Antibody Fv substitutions against Arabidopsis VPS28-1

The target was vacuolar protein sorting-associated protein 28 homolog 1 (VPS28-1) from Arabidopsis thaliana: MEVKLWNDKREREMYENFAELYAIIKATEKLEKAYIRDLISPSEYETECQKLIVHFKTLSASLKDMVPNIERFAETYKMDCSAAVYRLVTSGVPATVEHRAAASASTSSSASVVAECVQNFITSMDSLKLNMVAVDQVYPLLSDLSASLNKLSILPPDFEGKIKMKEWLLRLSKMGASDELTEQQARQLHFDLESSYNSFMAALPNAGN

Starting Fv, with heavy (H:) and light (L:) chains each numbered sequentially: VH: QVQLVQSGAEVKKPGASVKVSCKASGYTFTTYGINWVRQAPGQGLEWMGWISAYNGYTDYAQKVQGRVTMTADTSTSTAYMDLRSLRSDDTAVYYCARDRGFLPYYGMDVWGQGTTVTVSS VL: DIVMTQTPLSLSVTPGQPASISCKSSQSLLHSDGKTYLYWYLQKPGQPPQLLIYEVSNRFSGVPDRFSGSGSGTDFTLKISRVEAEDVGIYYCMQSIKLPLTFGQGTKVEIK

Folding the sequences together gives this model.
Amino acid sequence: MEVKLWNDKREREMYENFAELYAIIKATEKLEKAYIRDLISPSEYETECQKLIVHFKTLSASLKDMVPNIERFAETYKMDCSAAVYRLVTSGVPATVEHRAAASASTSSSASVVAECVQNFITSMDSLKLNMVAVDQVYPLLSDLSASLNKLSILPPDFEGKIKMKEWLLRLSKMGASDELTEQQARQLHFDLESSYNSFMAALPNAGN
Amino acid sequence: QVQLVQSGAEVKKPGASVKVSCKASGYTFTTYGINWVRQAPGQGLEWMGWISAYNGYTDYAQKVQGRVTMTADTSTSTAYMDLRSLRSDDTAVYYCARDRGFLPYYGMDVWGQGTTVTVSS
Amino acid sequence: DIVMTQTPLSLSVTPGQPASISCKSSQSLLHSDGKTYLYWYLQKPGQPPQLLIYEVSNRFSGVPDRFSGSGSGTDFTLKISRVEAEDVGIYYCMQSIKLPLTFGQGTKVEIK
């Protein structure tokens, strides 16, 4: 027999979001532990961690009035999930990505902007792999990426990623919000993102070049 | 109308137990925690503990640890506080109070009317 | 446990005059999230407590603007710019930086 724990759609959504927040924090802790113990490959880890981070950001935004501090949530419920809390709240990127960004950054202010750029690249590429191809899903991702690239002064003004993302943003702005990228367009955008990401990483200062 | 309605006054002898109820209405019971706060005659406020109405997780003040059990029944939107091995210094008004958030840190915005518990030999 | 100390413990005020209540904590109430977890409650005669001020200085819904809170770190103040007859009662500060939640001793405000 199913017990009804809510009286309307809004209450149901809040209850389900709390349960899902708890689950995401737990799943992220298990994933971080598996990665540290070499039980999962770096590429598998990075993919799964990014999915959890994207989902976490959506949930935490919808719950911010009720759970404004995720660290206190995890602490109060004694979740013992310090690695997950660091990953989801403090870092915002997979450990593999964080290590690459740290190795590539020069100083503290540059490191912060580099980390933002990396996060936006990864979020955009992973969202496309998850088949998020509607204009109203893709446009904000590319807009955030373009904005973060423009903050980073070590990139040349004609950096491939800046040019390509501006071209895509113009193309999307001429489409309807609910229109979807064709399969060809999605593949091309994914390729352009990966090419730009590789060029971005190559453009950063790096001792192990 | 967000409301917390508590059970009636109780007179008990030392060594007995008391169970105070706190029925919530006008909001989603499972999304807010419930604090229990008591006030001895002529004295200030003393926090006794907190319960998550979501999953029944609790935190108790050390002074009452081992003698108190807080529970929540989501099917009736009712929180309970059971205080055992009563002593004369447990004579107080017992309040339930909802926190403004899911956790017990954001201020108690709705209070029950209070339940007077008198423990006398 | 964090000790909350209120002064004075009793105030007798002529209507229309200001009142000021001090609250001092044994530890900083500033959390790493940038918020300070200090609250003020009023308990009117024969009533349960009611929330006045949350997070040092924010008036709760329906609270008149003659009430103001201020302070930082360990030192906090509640001010009533012009005391009215309806402001009679016992004022409590509370911290929620750590469990257990702890209250000051209370300050009784009376009209003279």

All structures and binding outcomes described here were computed, and nothing was measured.

1. The first mutant was H:W50Q/H:L103M, in CDR-H2 and CDR-H3. The starting Fv had no reliable placement on the target, so neither original residue had assignable contacts. The ranking hardly moved, and the starting sequence remained the working design. The mutant could not be placed reliably either, leaving no contacts to interpret.

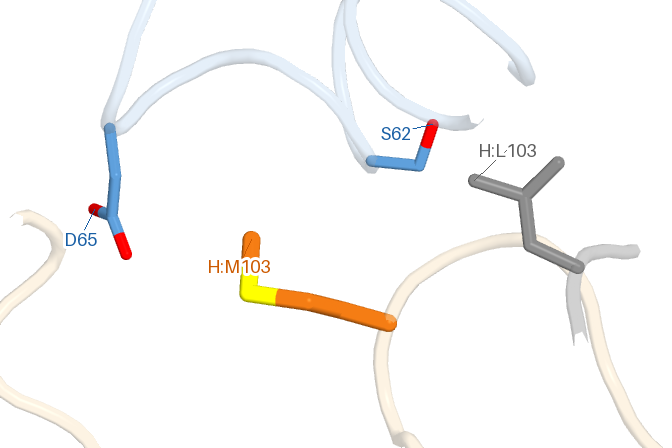
H:L103M with the old binder laid onto the new pose, showing the old side chain in gray, the new one in orange, and target Ser62 and Asp65 in blue. Only one of the repeated predictions is pictured each time, with dashes for its possible hydrogen bonds; the text follows the consensus of the predictions, so the two can differ.

2. H:T31L/H:N55E changed CDR-H1 and CDR-H2, again at residues with no established partners. The modelled interface improved, and this became the working design. A defined pose emerged, with H:Leu31 against target Met14 and Met66, while H:Glu55 lay against target Phe18 and Tyr77 and hydrogen-bonded to the latter. A longer side chain reaching the methionines may have helped seat the Fv, although this pair alone could not separate the two effects.

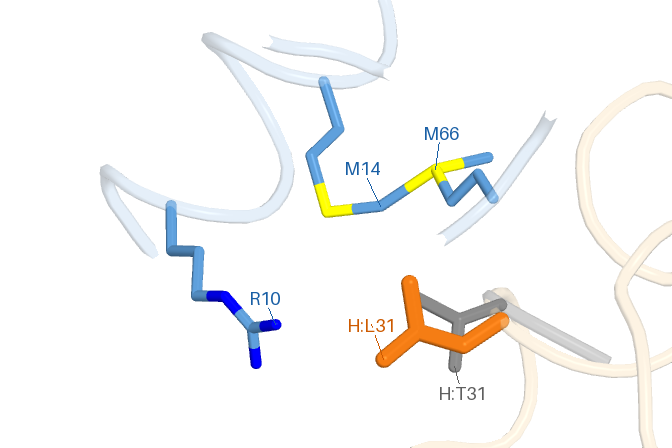
H:T31L near target Arg10, Met14 and Met66, with the old binder laid onto the new pose.

3. H:L31R/L:S32R replaced the leucine touching both target methionines and a CDR-L1 serine that hydrogen-bonded to target Glu71. It ranked about level with the working design and was not kept. H:Arg31 retained only the Met66 contact, L:Arg32 formed a salt bridge with Glu71, and L:His31 also came against Glu71. H:Glu55 lost target Phe18, so light-chain gains may have offset heavy-chain losses.

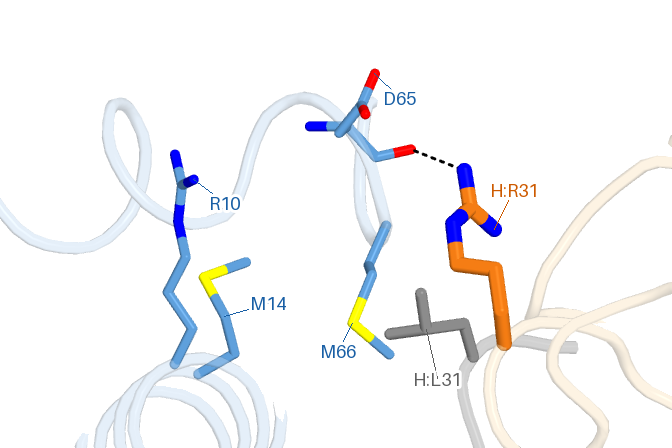
H:L31R with target Arg10, Met14, Asp65 and Met66.

4. H:Y54D/H:F102Y/L:D33Q/L:I97Y altered four loops. In CDR-H2, H:Tyr54 had rested on target Met14, Tyr15 and Phe18, hydrogen-bonding to the backbone of the first two, while H:Phe102 in CDR-H3 touched target Phe18 and Met66. L:Asp33 in CDR-L1 had hydrogen-bonded to target Asn69, and the backbone of L:Ile97 in CDR-L3 to target Arg72. The mutant ranked far lower and was dropped. No dependable pose remained. Putting a carboxylate and a hydroxyl against a largely hydrophobic patch was a plausible cause, but the light-chain substitutions could also have contributed.

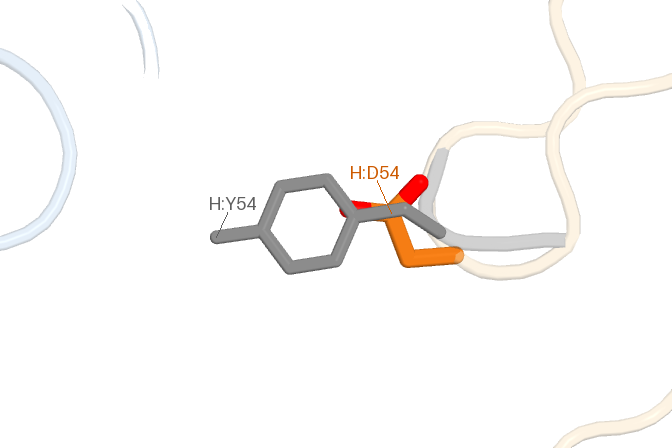
H:Y54D with the old binder laid onto the new pose and no target residue close enough to draw.

5. H:L31R/H:E55N exchanged the leucine on target Met14 and Met66 and reverted the glutamate on target Phe18 and Tyr77. The modelled interface was about as good as before, so the working design stayed. H:Arg31 touched Met66, H:Asn55 kept a hydrogen bond to Tyr77, and L:His31 lost its hydrogen bond to target Arg72. Since this mutant differed from the starting Fv only at H:31, that position probably accounted for much of the gain in mutant 2.

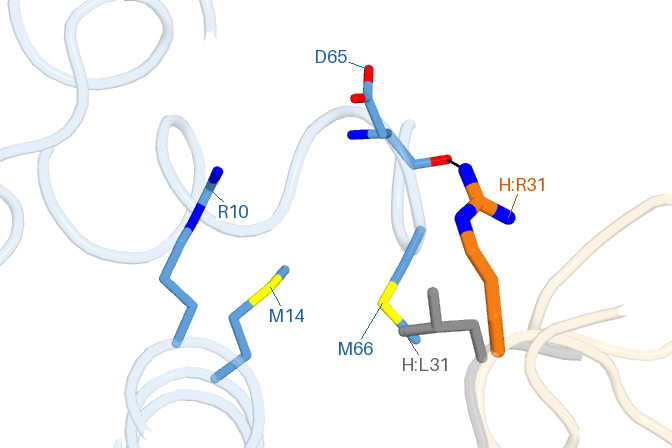
The H:L31R site beside target Arg10, Met14, Asp65 and Met66.

6. H:L31R was then made alone, replacing the same methionine-contacting leucine. There was no appreciable change in rank, and leucine was retained. This time the arginine lay against target Met14. Its long aliphatic stem could apparently stand in for leucine, although which methionine it touched varied between mutants.

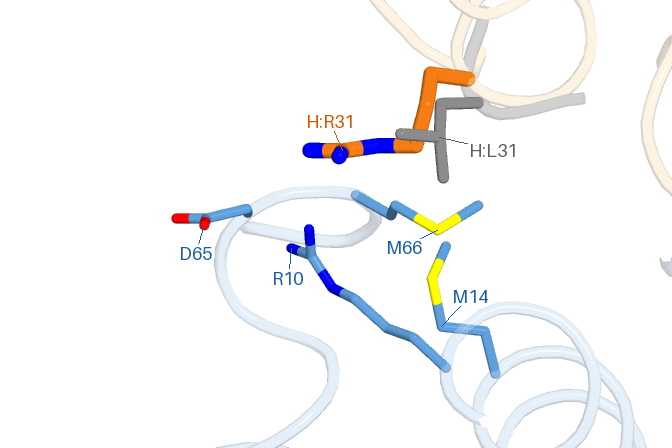
H:L31R shown among target Arg10, Met14, Asp65 and Met66.

7. H:T28S/H:T30K/H:L31R/H:Y54L combined three CDR-H1 substitutions with one in CDR-H2. H:Thr28 had contacted target Glu11, which H:Thr30 only grazed. H:Leu31 had sat on the two methionines, and H:Tyr54 on target Met14, Tyr15 and Phe18. The modelled interface improved greatly, and all four substitutions entered the working design. H:Lys30 now lay against Glu11, which H:Ser28 scarcely reached, and H:Leu54 covered Tyr15 and Phe18 without the tyrosine's backbone hydrogen bonds. A positive residue near Glu11 and a compact hydrophobe on the aromatic rings may have helped, but neither was isolated. The contacts did not fully explain the gain, since H:Arg31 approached the similarly charged target Arg10 and L:His31 lost its hydrogen bond to target Arg72.

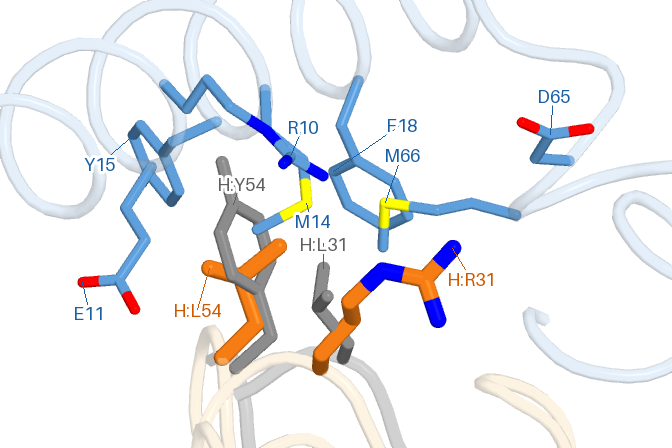
H:Y54L and H:L31R with target Arg10, Glu11, Met14, Tyr15, Phe18, Asp65 and Met66.

8. H:K30R swapped the lysine beside target Glu11 for another basic residue. The ranking was essentially unchanged, and the working design kept lysine. H:Arg30 formed a salt bridge with Glu11, H:Tyr57 gained a hydrogen bond to the backbone of target Tyr77, and H:Pro104 met target Thr76, while L:Asp33 lost its bond to target Asn69. Either positive side chain seemed to suit this acidic spot.

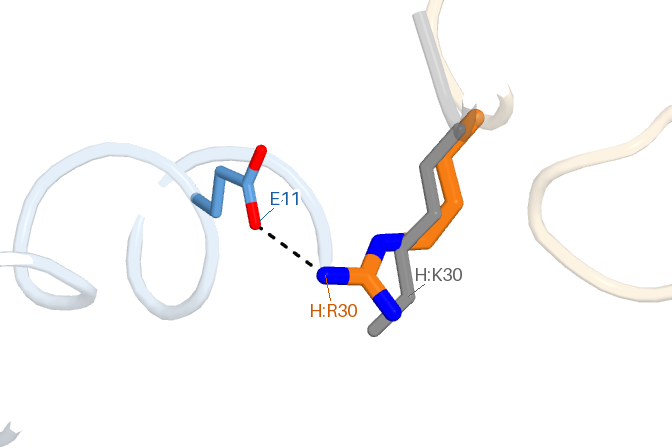
H:K30R next to target Glu11.

9. H:S28T/H:G101K changed the serine that brushed target Glu11 and a CDR-H3 glycine with no consistent partner. The modelled interface deteriorated sharply, and neither substitution was kept. The Fv no longer settled into a reliable pose. A long, positive side chain at H:101 may have been hard to accommodate or may have disturbed the loop, though its effect was not separated from the threonine's.

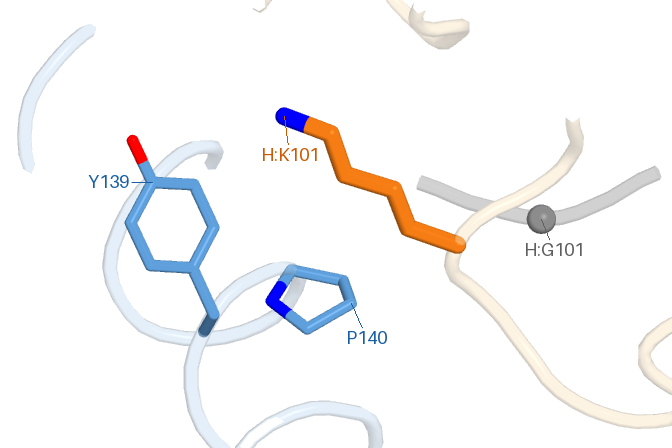
H:G101K near target Tyr139 and Pro140, with the old binder laid onto the new pose.

10. H:K30R/H:G101N replaced the lysine on target Glu11 and that same unengaged glycine. This mutant ranked higher and became the working design. H:Arg30 formed a salt bridge with Glu11 and lay along both it and target Met14, while H:Asn101 hydrogen-bonded to the backbone of target Asp65. Because H:K30R alone had been neutral, the asparagine appeared to make the difference, at least alongside arginine. Its short, neutral amide probably suited the available backbone group.

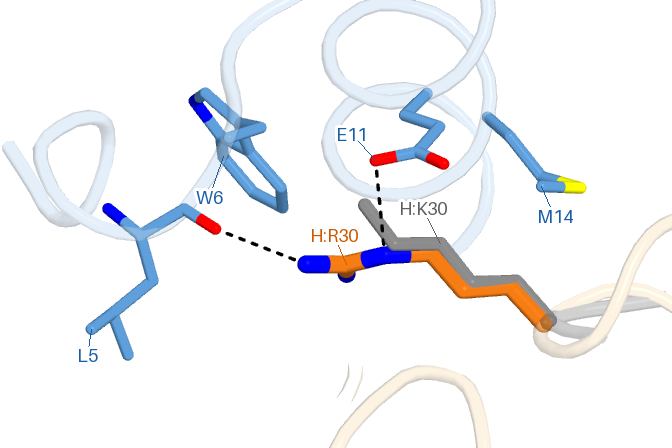
H:K30R with target Leu5, Trp6, Glu11 and Met14, the old binder laid onto the new pose.

11. H:S28T/H:N101G restored two starting residues. H:Ser28 had no persistent contact, whereas H:Asn101 bonded to the backbone of target Asp65. The result ranked lower and was set aside. Neither H:Thr28 nor H:Gly101 engaged the target consistently, so the missing hydrogen bond was the likeliest explanation, in agreement with mutants 8 and 10.

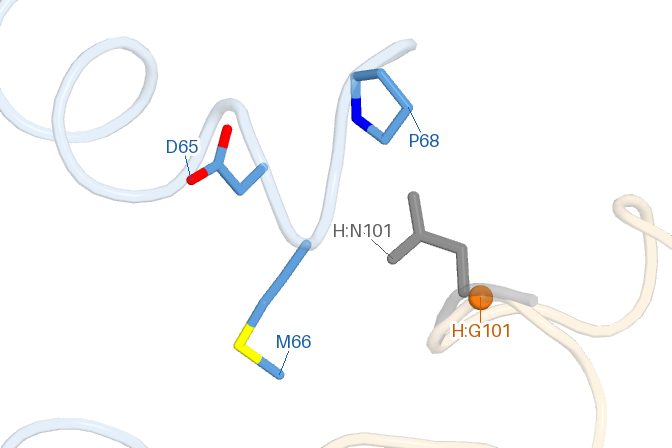
H:N101G beside target Asp65, Met66 and Pro68.

12. H:R31W/H:E55V exchanged two charged residues for hydrophobic ones. H:Arg31 had touched target Met66 and hydrogen-bonded to the Asp65 backbone, while H:Glu55 had contacted target Tyr15 and Tyr77, hydrogen-bonding to the latter. The mutant ranked much lower, leaving the working design unchanged. H:Trp31 spread across target Glu11, Met14, Tyr15 and Met66 and hydrogen-bonded to Glu11, but H:Val55 only skimmed target Phe18 and Tyr77. Elsewhere, H:Arg30 reached target Leu5, H:Ser52 gained packing and a hydrogen bond with Tyr77, and H:Leu103 lost target Arg72. The new contacts may not have compensated for the original hydrogen bonds, or the bulky indole may have shifted the fit. Neither substitution could be blamed alone.

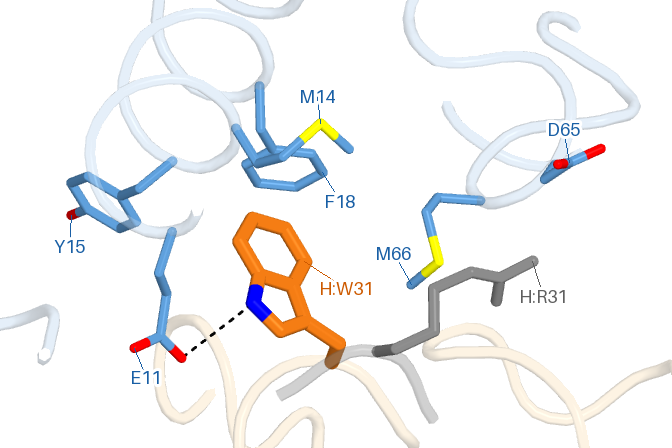
H:R31W among target Glu11, Met14, Tyr15, Phe18, Asp65 and Met66.

13. H:Y105R replaced a CDR-H3 tyrosine that lay against target Arg72 and hydrogen-bonded to target Thr76. With this single substitution the modelled interface deteriorated severely, and tyrosine was retained. The mutant had no trustworthy pose. Arginine probably both removed a useful aromatic surface and brought a repelling charge next to Arg72.

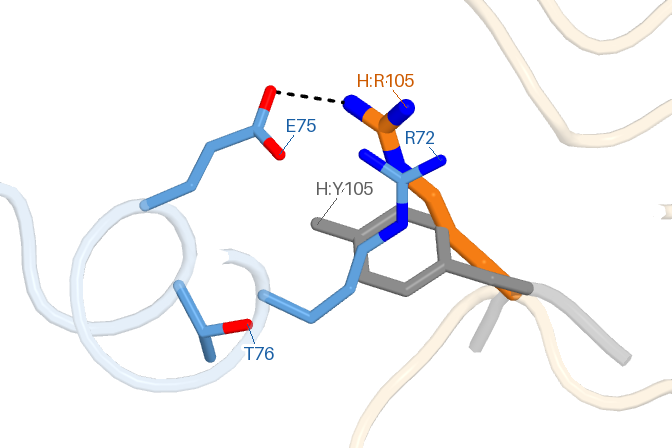
H:Y105R with target Arg72, Glu75 and Thr76.

14. H:S28P/H:R30K/H:N101G changed a serine without a stable partner, the arginine on target Glu11 and Met14, and the asparagine bonded to target Asp65. It ranked lower and was not carried forward. H:Lys30 preserved the salt bridge but not the packing, and neither H:Pro28 nor H:Gly101 made lasting contact. H:Arg31 also lost its hold on target Asp65 and Met66. Removing the asparagine again fitted the decline, although the CDR-H1 substitutions may have added to it.

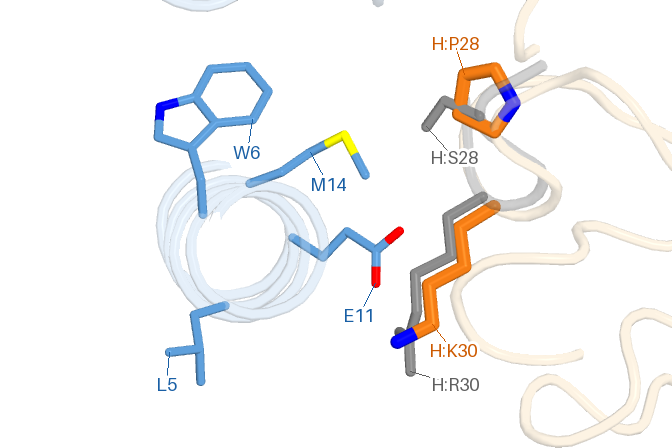
H:R30K and H:S28P near target Leu5, Trp6, Glu11 and Met14.

The best design overall was mutant 10, carrying H:T28S/H:T30R/H:T31R/H:Y54L/H:N55E/H:G101N. It ranked far higher than the starting Fv, with moderate confidence in its predicted interface.

Final sequence: VH: QVQLVQSGAEVKKPGASVKVSCKASGYSFRRYGINWVRQAPGQGLEWMGWISALEGYTDYAQKVQGRVTMTADTSTSTAYMDLRSLRSDDTAVYYCARDRNFLPYYGMDVWGQGTTVTVSS VL: DIVMTQTPLSLSVTPGQPASISCKSSQSLLHSDGKTYLYWYLQKPGQPPQLLIYEVSNRFSGVPDRFSGSGSGTDFTLKISRVEAEDVGIYYCMQSIKLPLTFGQGTKVEIK

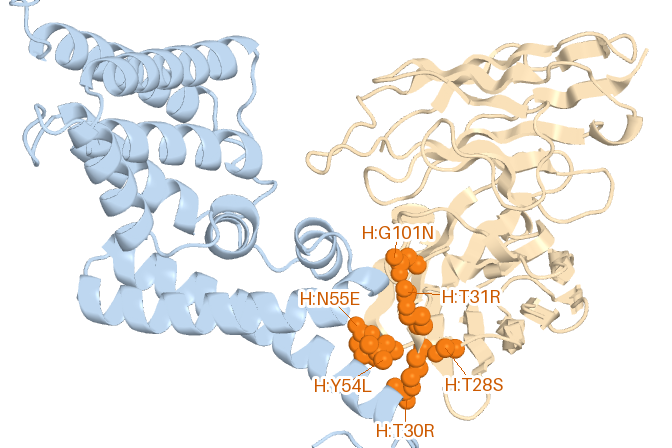
The whole final complex, with the target pale blue, the binder pale orange, and side chains that differ from the start as orange spheres.

On this mostly helical site, the predictions favored hydrophobic coverage of target Met14, Tyr15, Phe18 and Met66, supplied by H:Leu54 and H:Phe102. Around that patch they favored a basic residue at H:30 for target Glu11, arginine or leucine at H:31 beside the methionines, and asparagine at H:101 for the target Asp65 backbone. At H:55, either glutamate or asparagine provided a hydrogen bond to target Tyr77.

The rest of the modelled interface relied on original residues. H:Tyr105 and H:Leu103 covered the target helix around Arg72 and Thr76, with the aromatic H:Trp50 and H:Tyr57 on target Thr76 and Tyr77, and the acidic H:Asp59 paired with target Lys78. The polar L:His31, L:Ser32 and L:Asp33 met target Asn69, Glu71 and Arg72, and the CDR-L3 backbone also bonded to Arg72. Of these residues, only H:Tyr105 was tested alone.

The clearest thing to avoid was arginine at H:105, and glycine at H:101 repeatedly ranked below asparagine. The predictions also disfavored combinations containing aspartate at H:54, lysine at H:101, or tryptophan at H:31 with valine at H:55, although those individual effects remained unresolved.